Q: What is the target, and where does the binder sit?

A: It is a PKD domain containing protein from Fibrella, possibly just one domain of it. The binder, an antibody Fv, sits against a site made mostly of loops, with a short stretch of strand.

Q: Here is the target sequence: MKQLFALLLLLYSTTGCEPFNLERKNFADCKAPSATVATTVNRLQVNATLTNPNQEFRTIEWDFGDGRSLPQVGTKAAYLYDRPGTYTVRAKLTTVCSQTTTASRTVSVTE

And here is the starting design: VH: QVQLQESGPGLVKPSETLSLTCTVSGGSISSGYIYWTWIRQSPGKGLEWIGHIYYNGITKYNPSLKSRLTISIDTSKTQFSLKLSSVTAADTAIYYCVRYDRRRGLDIWGQGTMVTVSS VL: DIQMTQSPSSLSASVGDRVTITCQASQDVRDFVNWYQQKPGKAPKLLIYDADNLHTGVPSRFSGSGSGTDFTFTISSLQPEDIATYFCQHSYNGKFAFGGGTKVEIK

Computed backbone of the complex, before any changes:
Amino acid sequence: MKQLFALLLLLYSTTGCEPFNLERKNFADCKAPSATVATTVNRLQVNATLTNPNQEFRTIEWDFGDGRSLPQVGTKAAYLYDRPGTYTVRAKLTTVCSQTTTASRTVSVTE
Amino acid sequence: QVQLQESGPGLVKPSETLSLTCTVSGGSISSGYIYWTWIRQSPGKGLEWIGHIYYNGITKYNPSLKSRLTISIDTSKTQFSLKLSSVTAADTAIYYCVRYDRRRGLDIWGQGTMVTVSS
Amino acid sequence: DIQMTQSPSSLSASVGDRVTITCQASQDVRDFVNWYQQKPGKAPKLLIYDADNLHTGVPSRFSGSGSGTDFTFTISSLQPEDIATYFCQHSYNGKFAFGGGTKVEIK
């Protein structure tokens, strides 16, 4: 009775059939995400690169701040703006523990 | 000069996969401003955006269709395609392939192809 | 999801009349609203992009205005060839939605 109850608690806390200790160890050791956005600008063309990442991220999702861009994924992204102006380029970083942060950089583009 | 033409079966059985191809002629399929788009119009309804694809393979889908939808592009054949799985009568519509230019909107439309979902 | 509410659903006017159609977005879409004309049995044609820009080859009697949530499409002097259904569409944040359409007829 005691062992069955303790086993059920362990299974409930480890999500599904995974061993209890493995799930806790993995999530307890997660690092807070950090990185920097580097850009190059040529007229309306911007190339963005994630630099100085403190870990491998599960996903890196780019938004170019103009209300038109499709989400891009990866350590690099390129975007061609249709209007001159000042925009904030953002990289949403997601860790294997599903923690998120946003790194950003402002760019000015001209025709 | 740029022309778009839809092709594929006009009749699809319920629960099967609707599959269409758009052939782009008279211009390049690879451009930084262009999203290649699928739109449908059912009889008596307005226009419904299905989704679009950028030449590098990045897609955006209408959330109401996303779970059943795949849009693909083949730049060597100057074609892009639509697959919609598990169709029902609600998917009966005229399907358009359309060029979306971020500078101008949906500026070049195919003729449209009628797809009927029926037993 | 951002909805586009278009009014009226239909209208009837005389040749030479000023015709006004409106669209309201459920959220701020900046000026990312386009207008289309569709004649029976034909694909839609782009008339106005980004609220107030006339597409190449479109007659100057067509115009648009607005930003944020409220948008207006105007035909300054209705012509017989303008019998069609008109649609608004937003393109905000890489997603599209269309208004329900406005059928324009001649009295």

How should I read the mutations?

A: Residues are numbered sequentially along each chain, not by an antibody scheme. The site includes target Gly65 to Gln72 and Tyr79 to Arg83. All structures and outcomes here are computed predictions about the interface, not measurements.

Q: The first candidate is light-chain Asp50Ser. What is its predicted consequence for binding?

A: Essentially unaltered binding. In CDR-L2, Asp50 forms salt bridges with target Arg68 and Arg83, while serine keeps only a hydrogen bond to Arg83. The charge seems dispensable here, perhaps because exposed salt bridges gain little over contact with water. The starting design stays.

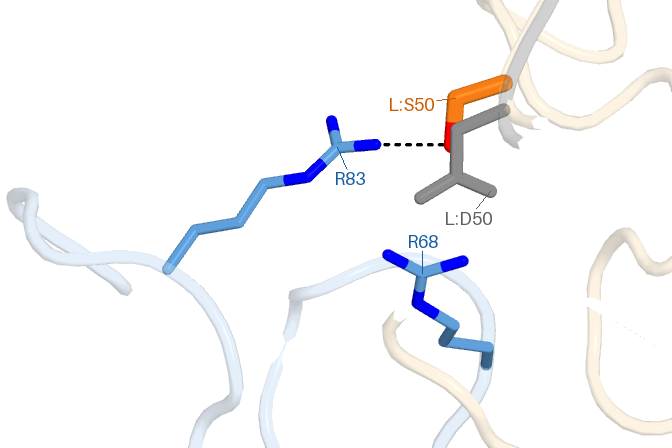
Light-chain Asp50Ser beside target Arg68 and Arg83, with the old side chain gray, the new one orange and target residues blue. Here and below, any dashes link polar atoms that lie close in one sampled model; the text follows the consensus of the predictions, so the two can differ.

Q: Is light-chain Gly94Ile predicted to bind worse than the best design so far?

A: No, it is about equivalent. This CDR-L3 glycine only grazes target Gly67, Arg68 and Leu70. Isoleucine rests against Arg68 and Leu70, but the added contact brings no clear gain, and it is not kept.

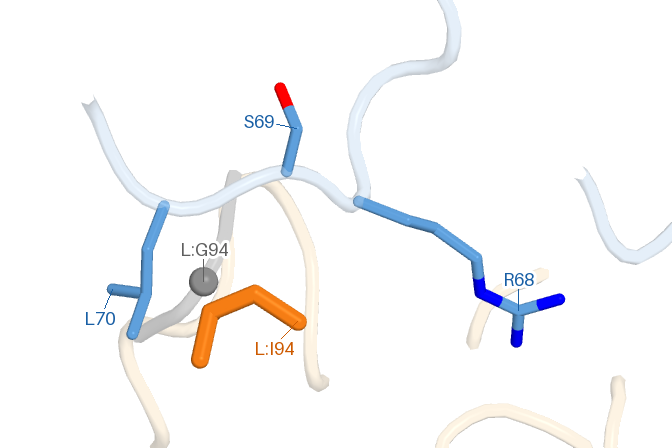
Light-chain Gly94Ile with target Arg68, Ser69 and Leu70.

Q: Does light-chain Gly94Trp make this a weaker binder in the model?

A: No, predicted binding is about unchanged. The large ring lies along target Ser69, Leu70 and Pro71. Together with isoleucine, this suggests that the position has room for bulk but does not reward it. Glycine stays.

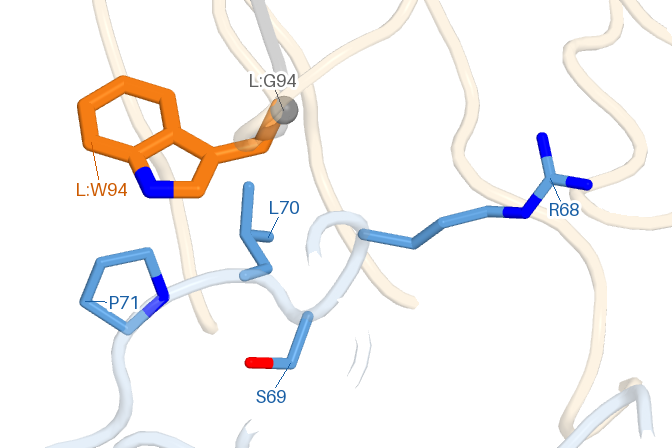
Light-chain Gly94Trp with target Arg68, Ser69, Leu70 and Pro71.

Q: Is the binder expected to be worse after heavy-chain Tyr54Leu?

A: No, it is predicted to bind about the same. Tyrosine and leucine at this CDR-H2 position both just brush target Leu70, so exchanging one bulky side chain for another changes little. Tyrosine remains.

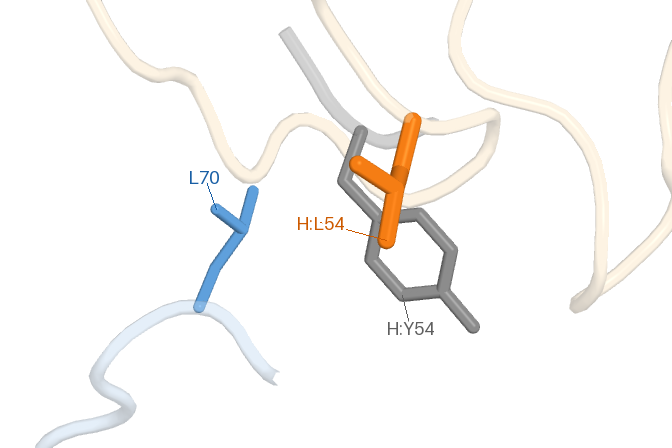
Heavy-chain Tyr54Leu near target Leu70.

Q: What is the predicted effect of light-chain Lys95Pro?

A: Enhanced binding, and it is carried forward. Neither residue makes lasting contact with the target, but nearby light-chain Asn93, already hydrogen-bonded backbone to backbone with target Gly67, now also nestles against it. Proline restricts the backbone and may hold CDR-L3 in a helpful shape.

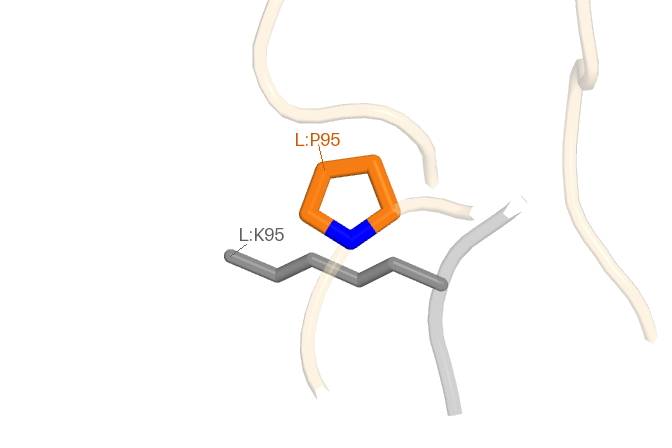
Light-chain Lys95Pro, with no target residue close enough to be drawn.

Q: Is light-chain Ser91Asp computed to bind worse than the best design so far?

A: No, it is roughly equivalent. Serine in CDR-L3 skims target Gly67 and Arg68, whereas aspartate forms a salt bridge with Arg68. However, heavy-chain His52 loses contact with target Leu70, light-chain Phe32 leaves target Gly67, and light-chain Arg30 loses its hydrogen bond to the target Asp66 backbone. Gain and losses may cancel, and serine stays.

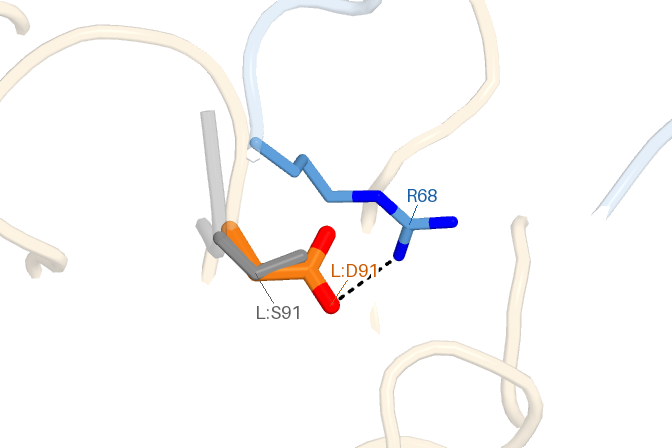
Light-chain Ser91Asp with target Arg68.

Q: Does heavy-chain Arg102Lys weaken predicted binding?

A: No, it strengthens it, and lysine is kept. Both CDR-H3 residues lie against target Arg68, bond to it through their own backbone, and hydrogen-bond to target Tyr79 and the Leu80 backbone. Lysine trades the salt bridge with target Asp82 for simple close contact and no longer leans on Tyr79. Heavy-chain Tyr33 also loses its hydrogen bond to the target Tyr81 backbone. These contacts do not explain the gain, though the smaller charged tip may fit more easily.

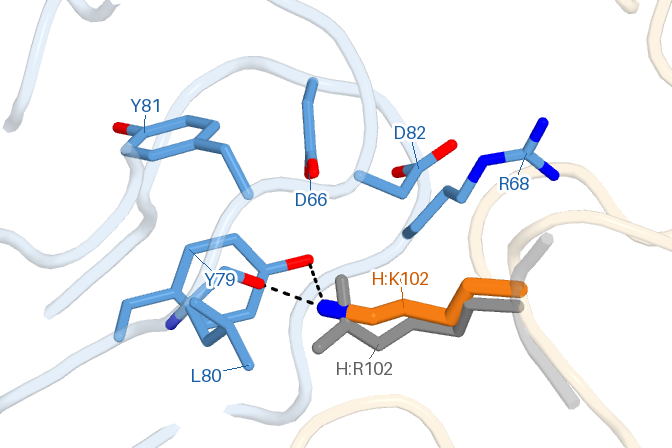
Heavy-chain Arg102Lys among target Asp66, Arg68, Tyr79, Leu80, Tyr81 and Asp82.

Q: After heavy-chain Gly32Ser, is this expected to be a worse binder than the best design so far?

A: Yes, it is predicted to bind worse. The CDR-H1 glycine hardly reaches target Leu80, while serine presses against it. A polar hydroxyl may suit that greasy neighbour poorly, or the loop may need glycine's flexibility. Glycine is retained.

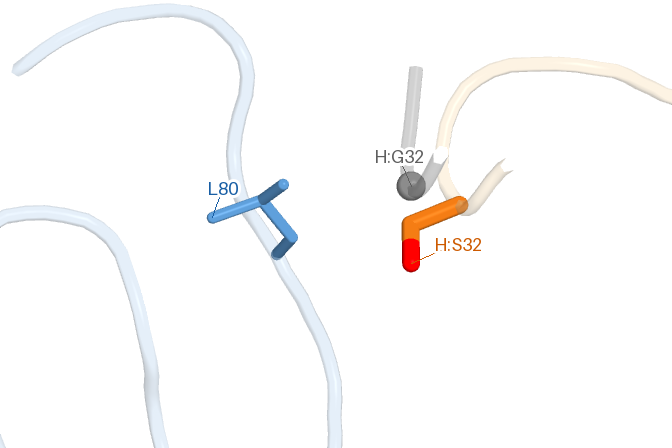
Heavy-chain Gly32Ser beside target Leu80.

Q: What does the model predict for heavy-chain Tyr33Pro?

A: Greatly reduced binding, so it is dropped. The CDR-H1 tyrosine lies against target Leu80 and Asp82, but proline only grazes target Leu70. Heavy-chain Tyr100 loses a hydrogen bond to target Arg68, heavy-chain Lys102 leaves Asp82, and light-chain Asp50 comes near that like charge. New contacts from heavy-chain Tyr54 and Ile58, to target Leu70 and Pro71 respectively, do not compensate. The ring probably helps seat the whole binder.

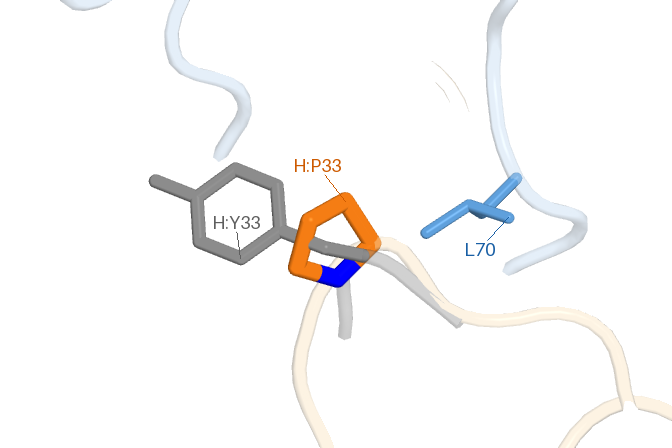
Heavy-chain Tyr33Pro with target Leu70, the old binder laid onto the new pose.

Q: Is heavy-chain Arg103Tyr predicted to bind worse than the best design so far?

A: Yes, far worse, and arginine stays. In CDR-H3, arginine makes only glancing contact with target Asp82, while tyrosine settles against it. Heavy-chain Tyr33 loses both target Leu80 and Asp82, heavy-chain Tyr35 loses its hydrogen bond to the target Arg68 backbone, and light-chain Asp50 approaches Asp82. Heavy-chain Ile58 gains target Val73 and heavy-chain Lys102 gains target Tyr79. The new ring may displace Tyr33, and losing a positive charge near Asp82 could add to the cost.

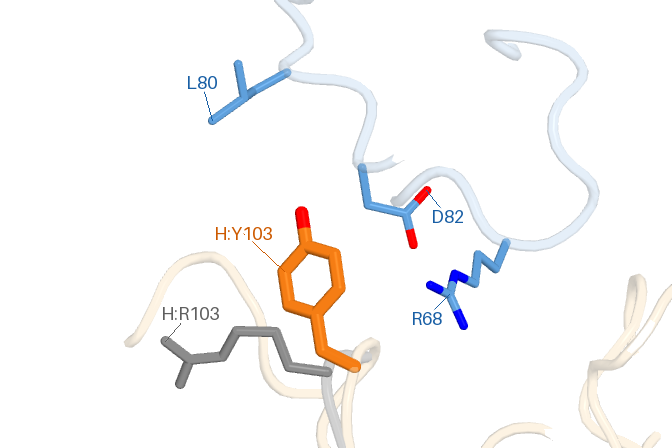
Heavy-chain Arg103Tyr with target Arg68, Leu80 and Asp82, the old binder laid onto the new pose.

Q: Does heavy-chain Tyr33Gly make this a weaker binder in the model?

A: Yes, much weaker by prediction, so tyrosine stays. Glycine has no lasting contact with the target. Heavy-chain Arg103 moves against target Asp82, but heavy-chain Tyr100 and Lys102 suffer the same losses as with proline. Since flexible and rigid replacements both fare badly, the missing tyrosine side chain is the likely cause.

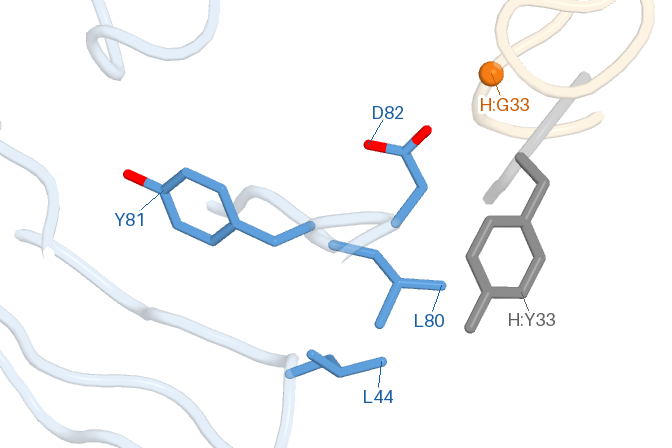
Heavy-chain Tyr33Gly with target Leu44, Leu80, Tyr81 and Asp82.

Q: Is the binder expected to be worse after heavy-chain His52Phe?

A: Yes, it is predicted to bind worse, and histidine is kept. Both CDR-H2 rings rest on target Leu70, so the contacts do not explain the drop. Histidine's smaller size or its polarity may suit the surroundings better.

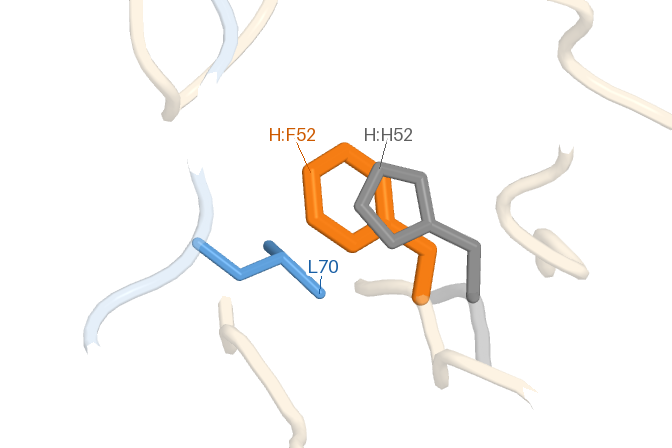
Heavy-chain His52Phe against target Leu70.

Q: What is the computed consequence of light-chain Asp50Glu?

A: Binding is essentially unaltered, and aspartate stays. Glutamate preserves the salt bridges with target Arg68 and Arg83, but its longer side chain nears the like charge of target Asp82. Heavy-chain Tyr54 also gains contact with target Leu70. As with serine, the position seems tolerant.

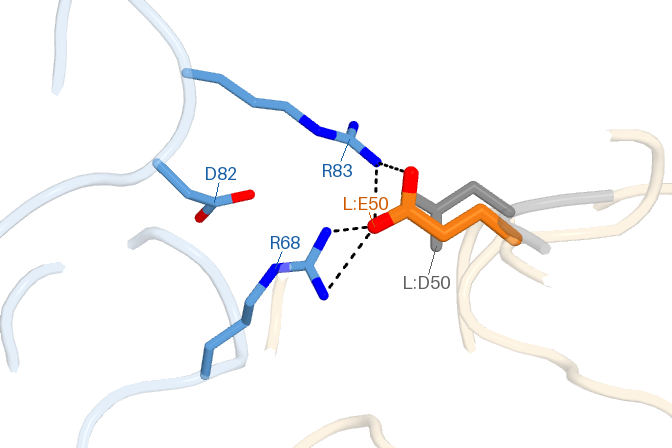
Light-chain Asp50Glu with target Arg68, Asp82 and Arg83.

Q: Is light-chain Arg30His predicted to bind worse than the best design so far?

A: No, it is about equivalent. The CDR-L1 arginine hydrogen-bonds to the target Asp66 backbone, while histidine makes no lasting contact. Light-chain Phe32 shifts from target Gly67 to Arg83. That hydrogen bond appears to matter little, and the mutation is not kept.

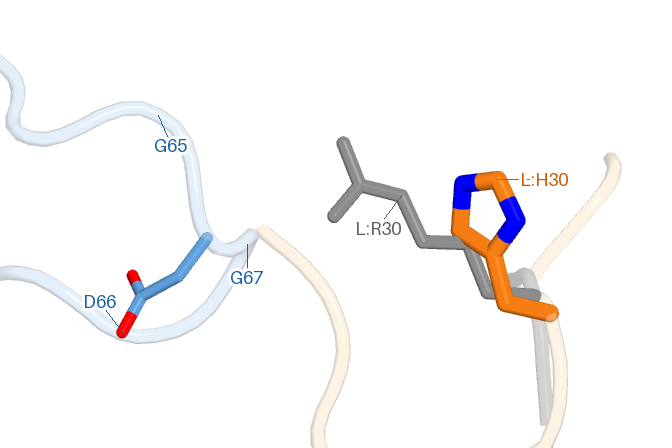
Light-chain Arg30His near target Gly65, Asp66 and Gly67.

Q: Does heavy-chain Tyr54Asp weaken predicted binding?

A: No, it strengthens it, and aspartate is carried forward. Where tyrosine only brushes target Leu70, aspartate sits snugly against it. A charged group is no obvious partner for leucine, so the contact hardly explains the gain. Since leucine here made no difference in an earlier design, shortness or charge may be what helps.

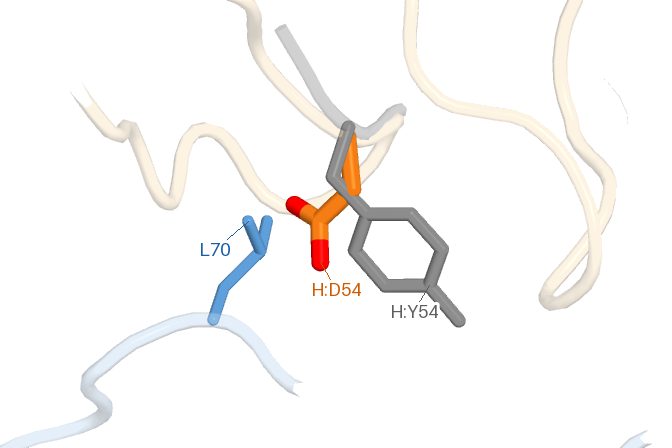
Heavy-chain Tyr54Asp beside target Leu70.

Q: Which design is best overall?

A: The one combining light-chain Lys95Pro with heavy-chain Arg102Lys and Tyr54Asp. It is predicted to bind far better than the start, with a confidently modelled interface.

Its sequence is: VH: QVQLQESGPGLVKPSETLSLTCTVSGGSISSGYIYWTWIRQSPGKGLEWIGHIDYNGITKYNPSLKSRLTISIDTSKTQFSLKLSSVTAADTAIYYCVRYDKRRGLDIWGQGTMVTVSS VL: DIQMTQSPSSLSASVGDRVTITCQASQDVRDFVNWYQQKPGKAPKLLIYDADNLHTGVPSRFSGSGSGTDFTFTISSLQPEDIATYFCQHSYNGPFAFGGGTKVEIK

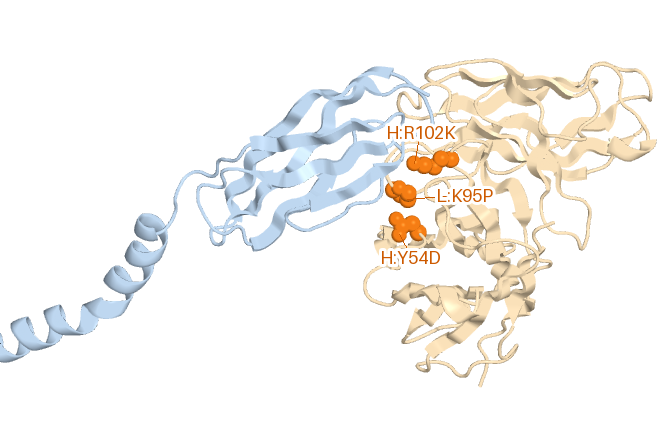
The final complex, with the target pale blue, the binder pale orange and side chains that differ from the start as orange spheres.

Q: What does this target want from a binder?

A: The predictions favor tyrosine at heavy-chain 33 against target Leu80 and Asp82, and lysine at heavy-chain 102 bonding to target Arg68, Tyr79 and Leu80. Around target Leu70, they favor histidine at heavy-chain 52 and aspartate at 54, alongside heavy-chain Tyr35, Ile58 and Lys60. Light-chain Pro95 seems to support the contact of light-chain Asn93 with target Gly67. Light-chain Asp31 and Asp50 meet the target's arginines, though position 50 also accepts serine or glutamate.

The predictions argue against removing heavy-chain Tyr33, and against heavy-chain serine at 32, phenylalanine at 52 or tyrosine at 103. Added bulk at light-chain 94 or an extra salt bridge from light-chain 91 brings no expected gain, so a new contact alone is a poor reason to keep a mutation.